# Antibody substitutions against a putative Fe/Zn uptake regulation protein from Bacillota

Target: MYKVSRQREWIYDYIQSHPDRHMSVEEIYEGLKAENREVSVATVYRNLKILQDENRIASLMLESGKQVFDKTCRPHDHLICTTCQKIFDLDMPYDRSIERKAEHQLHIPIESHSLVLYGTCADCLQKKGKV

Starting antibody: VH: EVQLVQSGPELKKPGASVKVSCKASGYLSPLDLINWVRQAPGQGLEWMGWILIDTGKSTYADDFKGRFVFSLDTSVSTAYLQISSLKAEDTAVYYCERIPGEDNWGQGTLVTVSS VL: DIQVTQSPSSLSASVGDRVTITCITSTDIDDDLNWYQQKPGKVPKLLISGASTLQPGVPSRFSGSGSGTDFTLTISSLQPEDVATYYCLQLYGDPFTFGQGTKVEIK

Modelled complex:
Amino acid sequence: MYKVSRQREWIYDYIQSHPDRHMSVEEIYEGLKAENREVSVATVYRNLKILQDENRIASLMLESGKQVFDKTCRPHDHLICTTCQKIFDLDMPYDRSIERKAEHQLHIPIESHSLVLYGTCADCLQKKGKV
Amino acid sequence: EVQLVQSGPELKKPGASVKVSCKASGYLSPLDLINWVRQAPGQGLEWMGWILIDTGKSTYADDFKGRFVFSLDTSVSTAYLQISSLKAEDTAVYYCERIPGEDNWGQGTLVTVSS
Amino acid sequence: DIQVTQSPSSLSASVGDRVTITCITSTDIDDDLNWYQQKPGKVPKLLISGASTLQPGVPSRFSGSGSGTDFTLTISSLQPEDVATYYCLQLYGDPFTFGQGTKVEIK
């Protein structure tokens, strides 16, 4: 049978099995370690880049400079809660008119955009409203 | 698209220090790491260690723990190798390599240690 | 430490010959092995990543195969410009380990 990279599959499966989380490299590394699938830090970095280059996962660069990983390659936008720092996928349609406007100005093809909104999430607003 | 450009050759005396730079011409992904590789005259390639672009954390091969220090200045996309207390056996070409992905090596820096 | 034994240490072959270089590791490294070419007086160049993935711009006469502990670099039809020293690197675990190199020459 054809062989695939075991370590790359472990990393991929870990990301896919945690769809509610946008995890950093360190969180993925520690999660694999907790499942007795220990790999070196360099191996996690290398395989995440391969998965990203193959469009099997996506990444989001936070304002802090921290990179987090998303299980889906489909274009979508995010909310970052300024109170609890949780990252939420937005349900709104991905608006490609942003790319079209940039193409008209720059006269080059624009492949994608990443929109990040900042605000207080529903859970944090509810907590602020309680005594 | 990213090119790694290393600093020029160095001629040093035993006991001195040297700092080799490895500058990227473009964006370094936080998923990248920089390998440092030594090649003594007429010898093969020897892995020295790596430094993570994301965190600046380094790992060194046993023979390079101590006098060899990797560092990173992300504001100028430059990795550094510092060698202290230079010995004659440190005479070599020192390479930086960016991994993973496509072929990406610096041109090498010859460090010559001679009394 | 993961040991890497590269063979042969040198070889001499004619233009058009099939050339095979082997790296054997002391432990299973999955497919975490790179192949590099270093022409005389030049910097090393990555040929193959992940045991078998040919890099852009590398001629199709180069191929890599293997996984686990036994890895092979093949040049299907040796050309004069292939005169170089070839190295494998395991990057499965720290420390990373180069093979000793294989010097390829034309008869």

Nothing here is measured: all structures and outcomes come from computational prediction. Each chain is numbered sequentially, and residues without a VH or VL label belong to the target.

## VH L31W and VL D30Y

What do two aromatic side chains do here?

Prediction: Binding is much weaker. In the parent sequence, VH L31 in CDR-H1 nestles against Y45, L48, K49, Q67 and F69, while VL D30 in CDR-L1 hydrogen-bonds to S5 and forms a salt bridge with R6. The mutant has no reliable pose; crowding or the lost charge could be responsible.

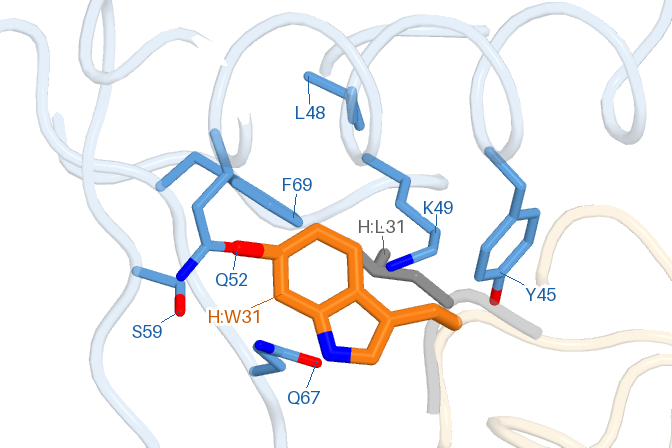
VH L31W near Y45, L48, K49 and F69, with the old side chain gray, the new one orange and target residues blue. The close-ups each come from a single predicted structure, whose polar contacts are dashed; the discussion ignores those that don't recur across predictions.

## VH P30V and VH L31I

How do branched side chains fare in CDR-H1?

Prediction: Affinity is lower, and the binding mode is uncertain. Valine replaces a rigid proline that rests on M61, and isoleucine moves leucine's branch closer to the backbone. Loop shape may matter here as well as hydrophobicity.

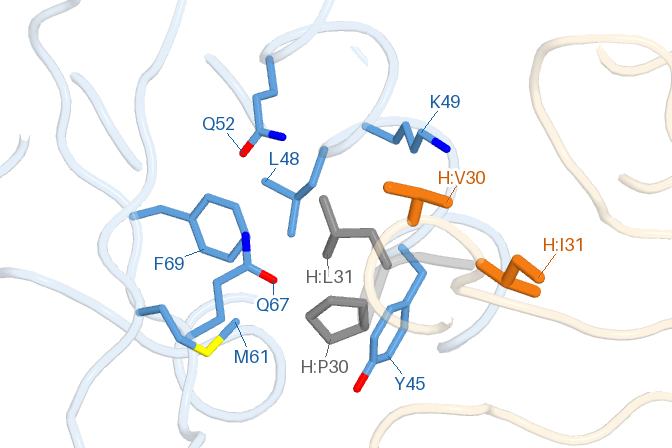
VH P30V and VH L31I near M61, Y45 and F69, overlaid on the parent pose.

## VH D32E and VL G93F

What about a longer acid and a new ring?

Prediction: The pair is beneficial. VH E32 lies against K49, without the salt bridge aspartate made. In CDR-L3, VL F93 reaches V39 and S40 where glycine had no steady contact, plausibly burying more surface. VL Y92 gains a hydrogen bond to R6, while VL D30 loses its bond to S5. The individual contributions are unknown, and this mutant becomes the parent sequence.

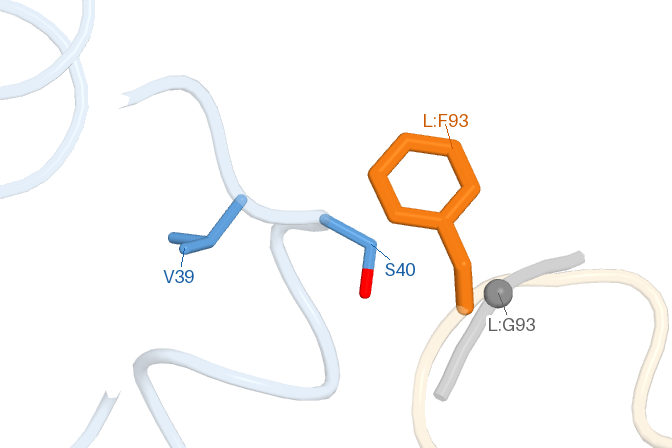
VL G93F beside V39 and S40.

## VH I99N and VL D94Y

What happens at the margins of the interface?

Prediction: The effect is strongly deleterious, with no dependable pose. VH I99 in CDR-H3 only grazes R46, and VL D94 in CDR-L3 brushes S40 and A42. Such faint contacts do not explain the result.

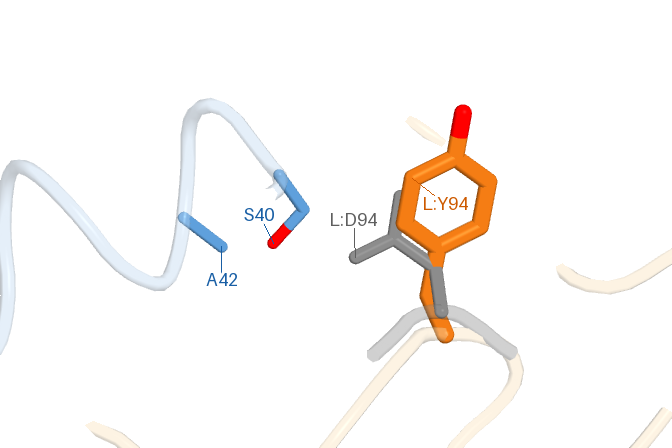
VL D94Y near S40 and A42, overlaid on the parent pose.

## VH L52E and VH I99N

How does the heavy chain respond to two more polar residues?

Prediction: Affinity is far lower. VH E52 in CDR-H2 keeps leucine's contact with Y45 and adds a hydrogen bond, while VH N99 skims K49 instead of R46. Despite some gains elsewhere, VH L31 loses Y45 and VH P100 loses R46 and K49. The new bond probably cannot offset this disrupted packing.

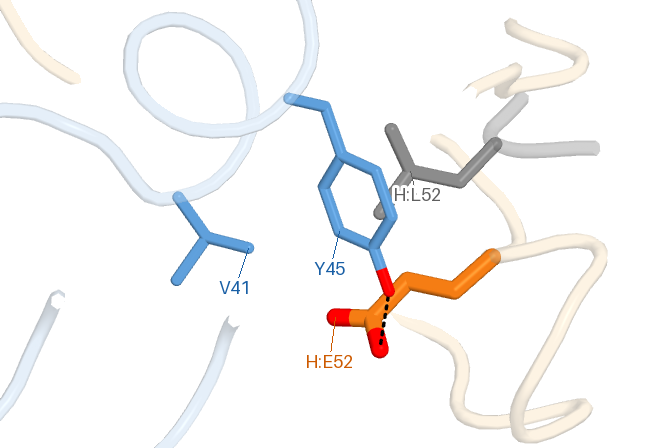
VH L52E beside V41 and Y45.

## VL I29N and VL D94Y

What if the tyrosine is paired with a CDR-L1 substitution?

Prediction: Binding is much weaker, and no clear pose emerges. VL I29 has no steady target contact but may support its loop from within. Both mutants carrying VL D94Y fare badly, though neither isolates it.

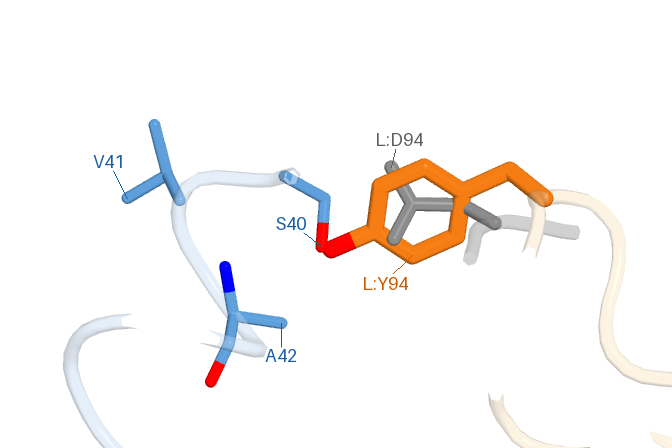
VL D94Y near S40, V41 and A42, overlaid on the parent pose.

## VH E32D and VH D54G

What follows from shortening one acid and removing another?

Prediction: This is highly deleterious, leaving the pose unresolved. VH E32D restores the starting residue beside K49. VH D54G removes a CDR-H2 side chain that both touches and hydrogen-bonds to Y45, perhaps loosening the hold on that tyrosine.

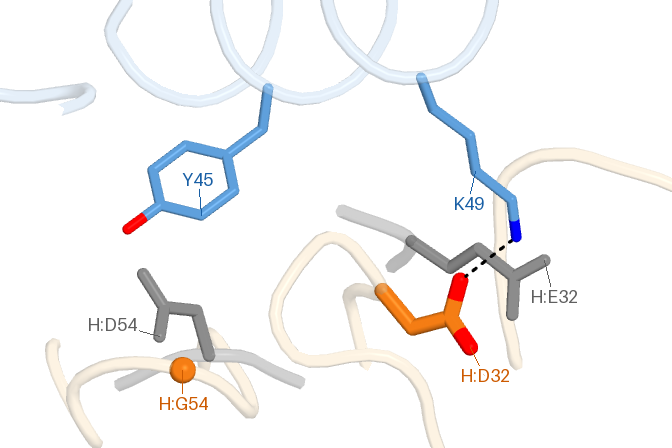
VH E32D and VH D54G with K49 and Y45.

## VH D54G and VL F96Y

How does the glycine behave alongside an extra hydroxyl in CDR-L3?

Prediction: Affinity is lower. VH G54 makes no steady contact, and VH L33 slips away from A42. VL Y96 grazes R46 as well as the A42 that phenylalanine brushed. Losing the bond to Y45 is a plausible cost.

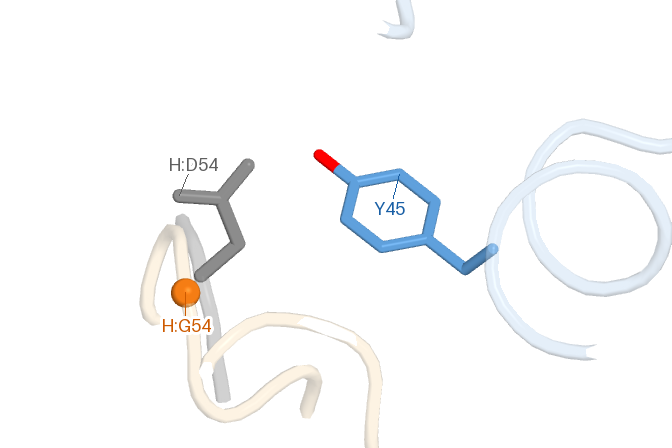
VH D54G beside Y45.

## VL D32Y and VL S52G

What do a tyrosine in CDR-L1 and a glycine in CDR-L2 bring?

Prediction: Binding weakens sharply, and the model settles on no trustworthy pose. VL D32 forms a salt bridge with R46 that tyrosine cannot reproduce. That seems the likelier cause, since VL S52 only brushes K3.

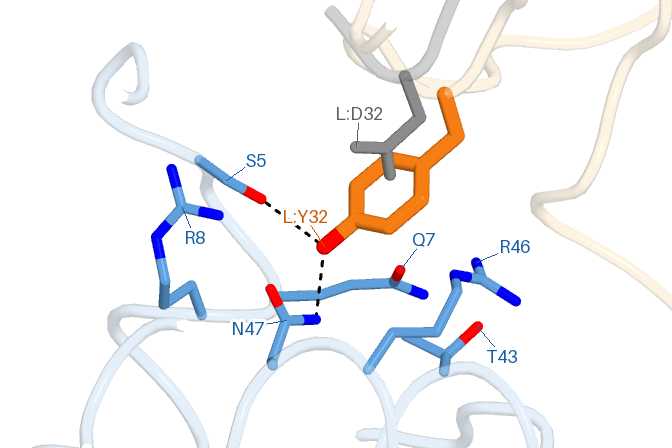
VL D32Y among Q7, T43, R46 and N47.

## VH L31R and VH G101Q

What is the effect of two long polar side chains?

Prediction: The mutant has far lower affinity and an uncertain pose. Arginine would bring positive charge to leucine's largely hydrophobic site, next to K49. VH G101 makes no steady contact, but replacing it could strain CDR-H3.

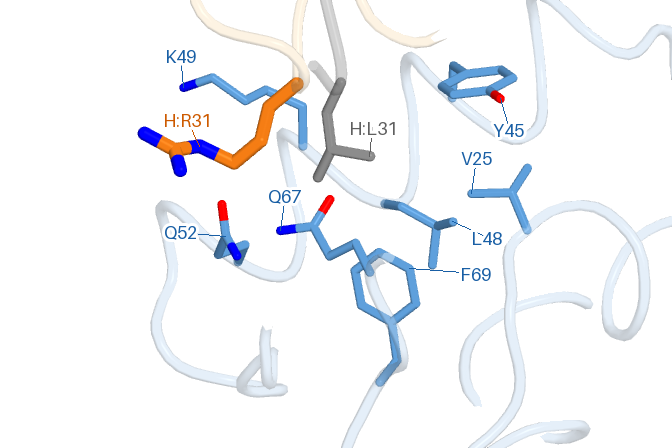
VH L31R near Y45, L48, K49 and F69, overlaid on the parent pose.

## VH D54Y and VL S52T

What if both positions grow larger?

Prediction: The change is strongly deleterious, without a reliable pose. Tyrosine may be too bulky to reproduce the bond from VH D54 to Y45, while threonine adds just a methyl group near K3. Neither a smaller nor a larger replacement for this aspartate has helped in these pairs.

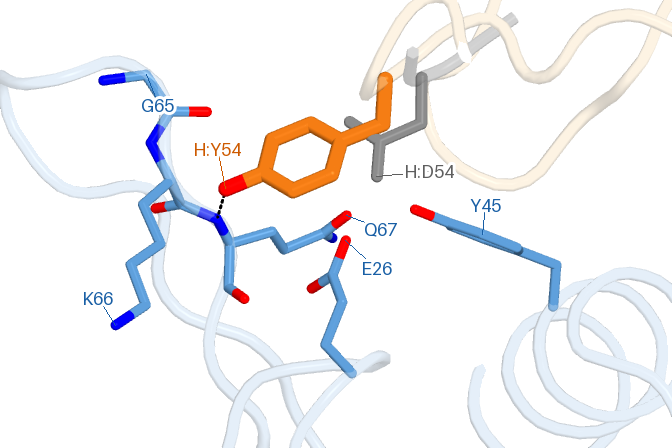
VH D54Y near Y45, K66 and Q67.

## VH W50Y and VL D32E

How do a smaller ring and a longer acid combine?

Prediction: Binding is weaker. VH Y50 in CDR-H2 still meets A42. VL E32 keeps the R46 salt bridge and adds hydrogen bonds to Q7 and N47, while VL F93 loses S40. The contacts do not readily explain the decline, though tyrosine may fill less space than tryptophan.

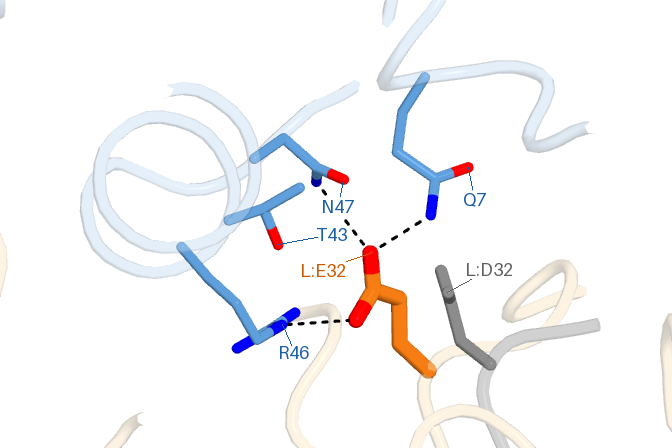
VL D32E among Q7, T43, R46 and N47.

## VL D30S and VL Y92R

What happens when the light chain becomes more positive?

Prediction: Affinity drops steeply, and no convincing pose remains. In the parent sequence, VL D30 bonds to the R6 backbone, and VL Y92 touches Q7 and bonds to R6 and, through its backbone, T43. An arginine here could be repelled by R6.

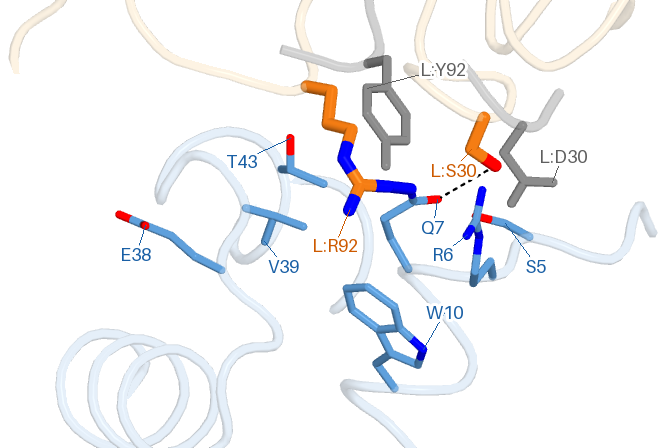
VL D30S and VL Y92R near R6, Q7 and T43.

## VL D32E and VL F93E

What do two glutamates in the light chain do?

Prediction: They are deleterious together. VL E32 pairs with R46 and bonds to N47, but VL E93 gives up phenylalanine's contacts with V39 and S40. This suggests that the ring's packing is useful.

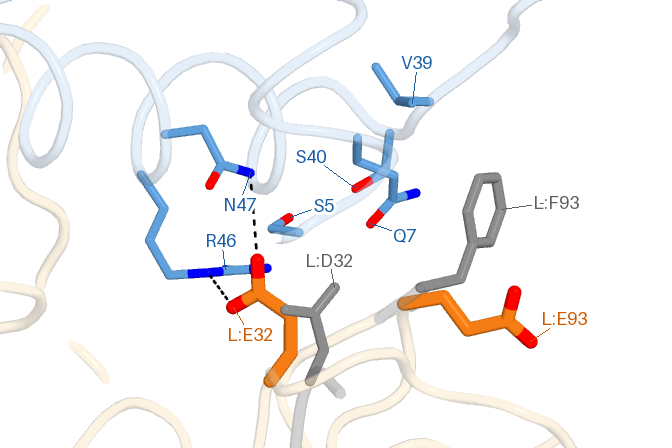
VL D32E and VL F93E near R46, N47, V39 and S40.

## VL D30S and VL D32E

What results from combining these two CDR-L1 substitutions?

Prediction: Binding is stronger. VL S30 trades aspartate's R6 contacts for a hydrogen bond to Q7. VL E32 retains the R46 salt bridge and reaches Q7 and N47. VL D31 also bonds to Q7, and VL Y92 adds bonds to E38 and S40, although VH L33 loses A42 and VL F93 loses S40.

Each substitution appeared earlier in mutants with lower predicted affinity, so either those partners were costly or these two work together around Q7. This mutant becomes the parent sequence.

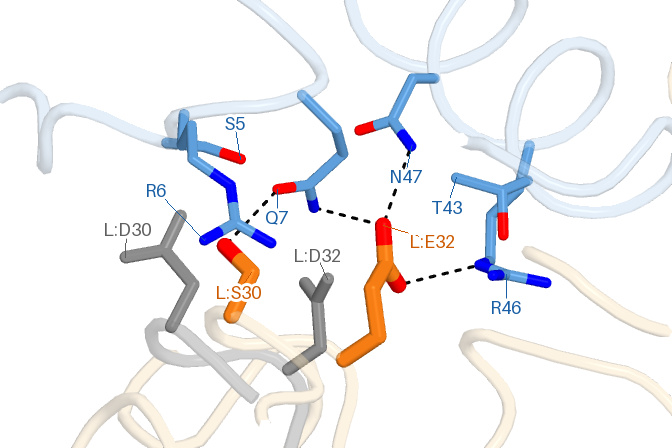
VL D30S and VL D32E near R6, Q7, R46 and N47.

## VH L31I and VL D28L

What about two aliphatic replacements?

Prediction: Affinity is much lower, with no well-defined pose. Leucine in CDR-L1 cannot form the salt bridge that VL D28 makes with R6. Isoleucine may also fit poorly where VH L31 meets Y45, L48, K49 and F69.

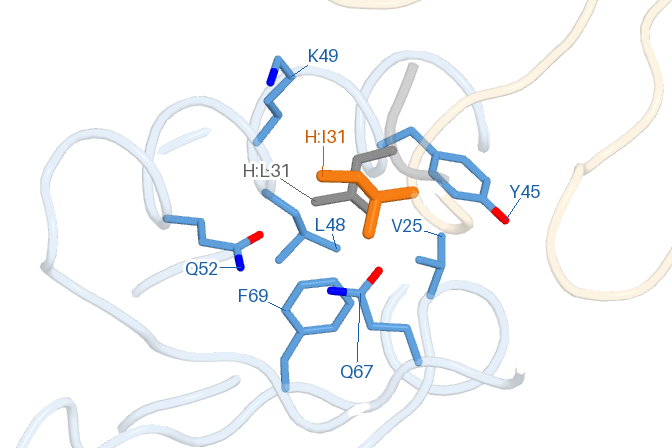
VH L31I near Y45, L48, K49 and F69.

## What this target wants from a binder

The best design carries VH D32E, VL D30S, VL D32E and VL G93F. Its predicted binding is much stronger than the starting antibody's, with moderate confidence in the modelled interface.

Final antibody: VH: EVQLVQSGPELKKPGASVKVSCKASGYLSPLELINWVRQAPGQGLEWMGWILIDTGKSTYADDFKGRFVFSLDTSVSTAYLQISSLKAEDTAVYYCERIPGEDNWGQGTLVTVSS VL: DIQVTQSPSSLSASVGDRVTITCITSTDISDELNWYQQKPGKVPKLLISGASTLQPGVPSRFSGSGSGTDFTLTISSLQPEDVATYYCLQLYFDPFTFGQGTKVEIK

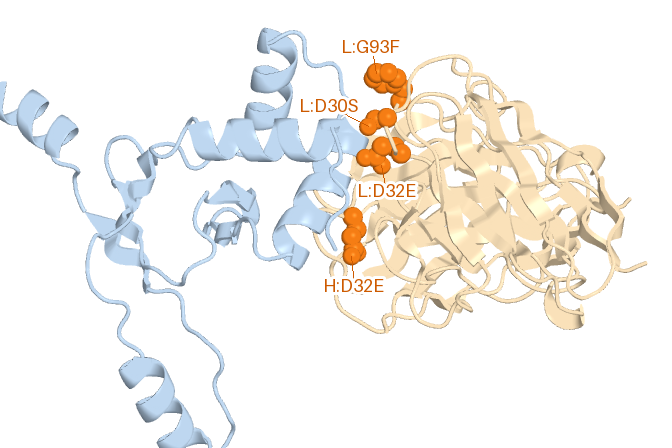
The final complex, with the target pale blue, the antibody pale orange and side chains that differ from the start as orange spheres.

Every mutant changes two residues, so preferences at single positions are inferences. On the heavy chain, the predictions favor leucine at VH 31 against Y45, L48, K49 and F69, with VH L52 and VH D54 holding Y45. VH E32 lies along K49, VH W50 covers A42, and VH P100 meets R46 and K49.

On the light chain, they favor acids facing the target's arginines: VL D28 for R6 and VL E32 for R46. Small or acidic hydrogen-bonding residues at VL 30 to 32 surround Q7. Aromatic residues suit VL 92 and 93, beside the target's E38 to S40 loop.

The predictions argue against replacing VH L31 or VH D54, stripping the acids from VL 28 or 32, and adding positive charge near R6 or K49. Residues with little target contact, such as VH I99 and VL D94, also deserve caution, and an extra hydrogen bond alone does not guarantee higher predicted affinity.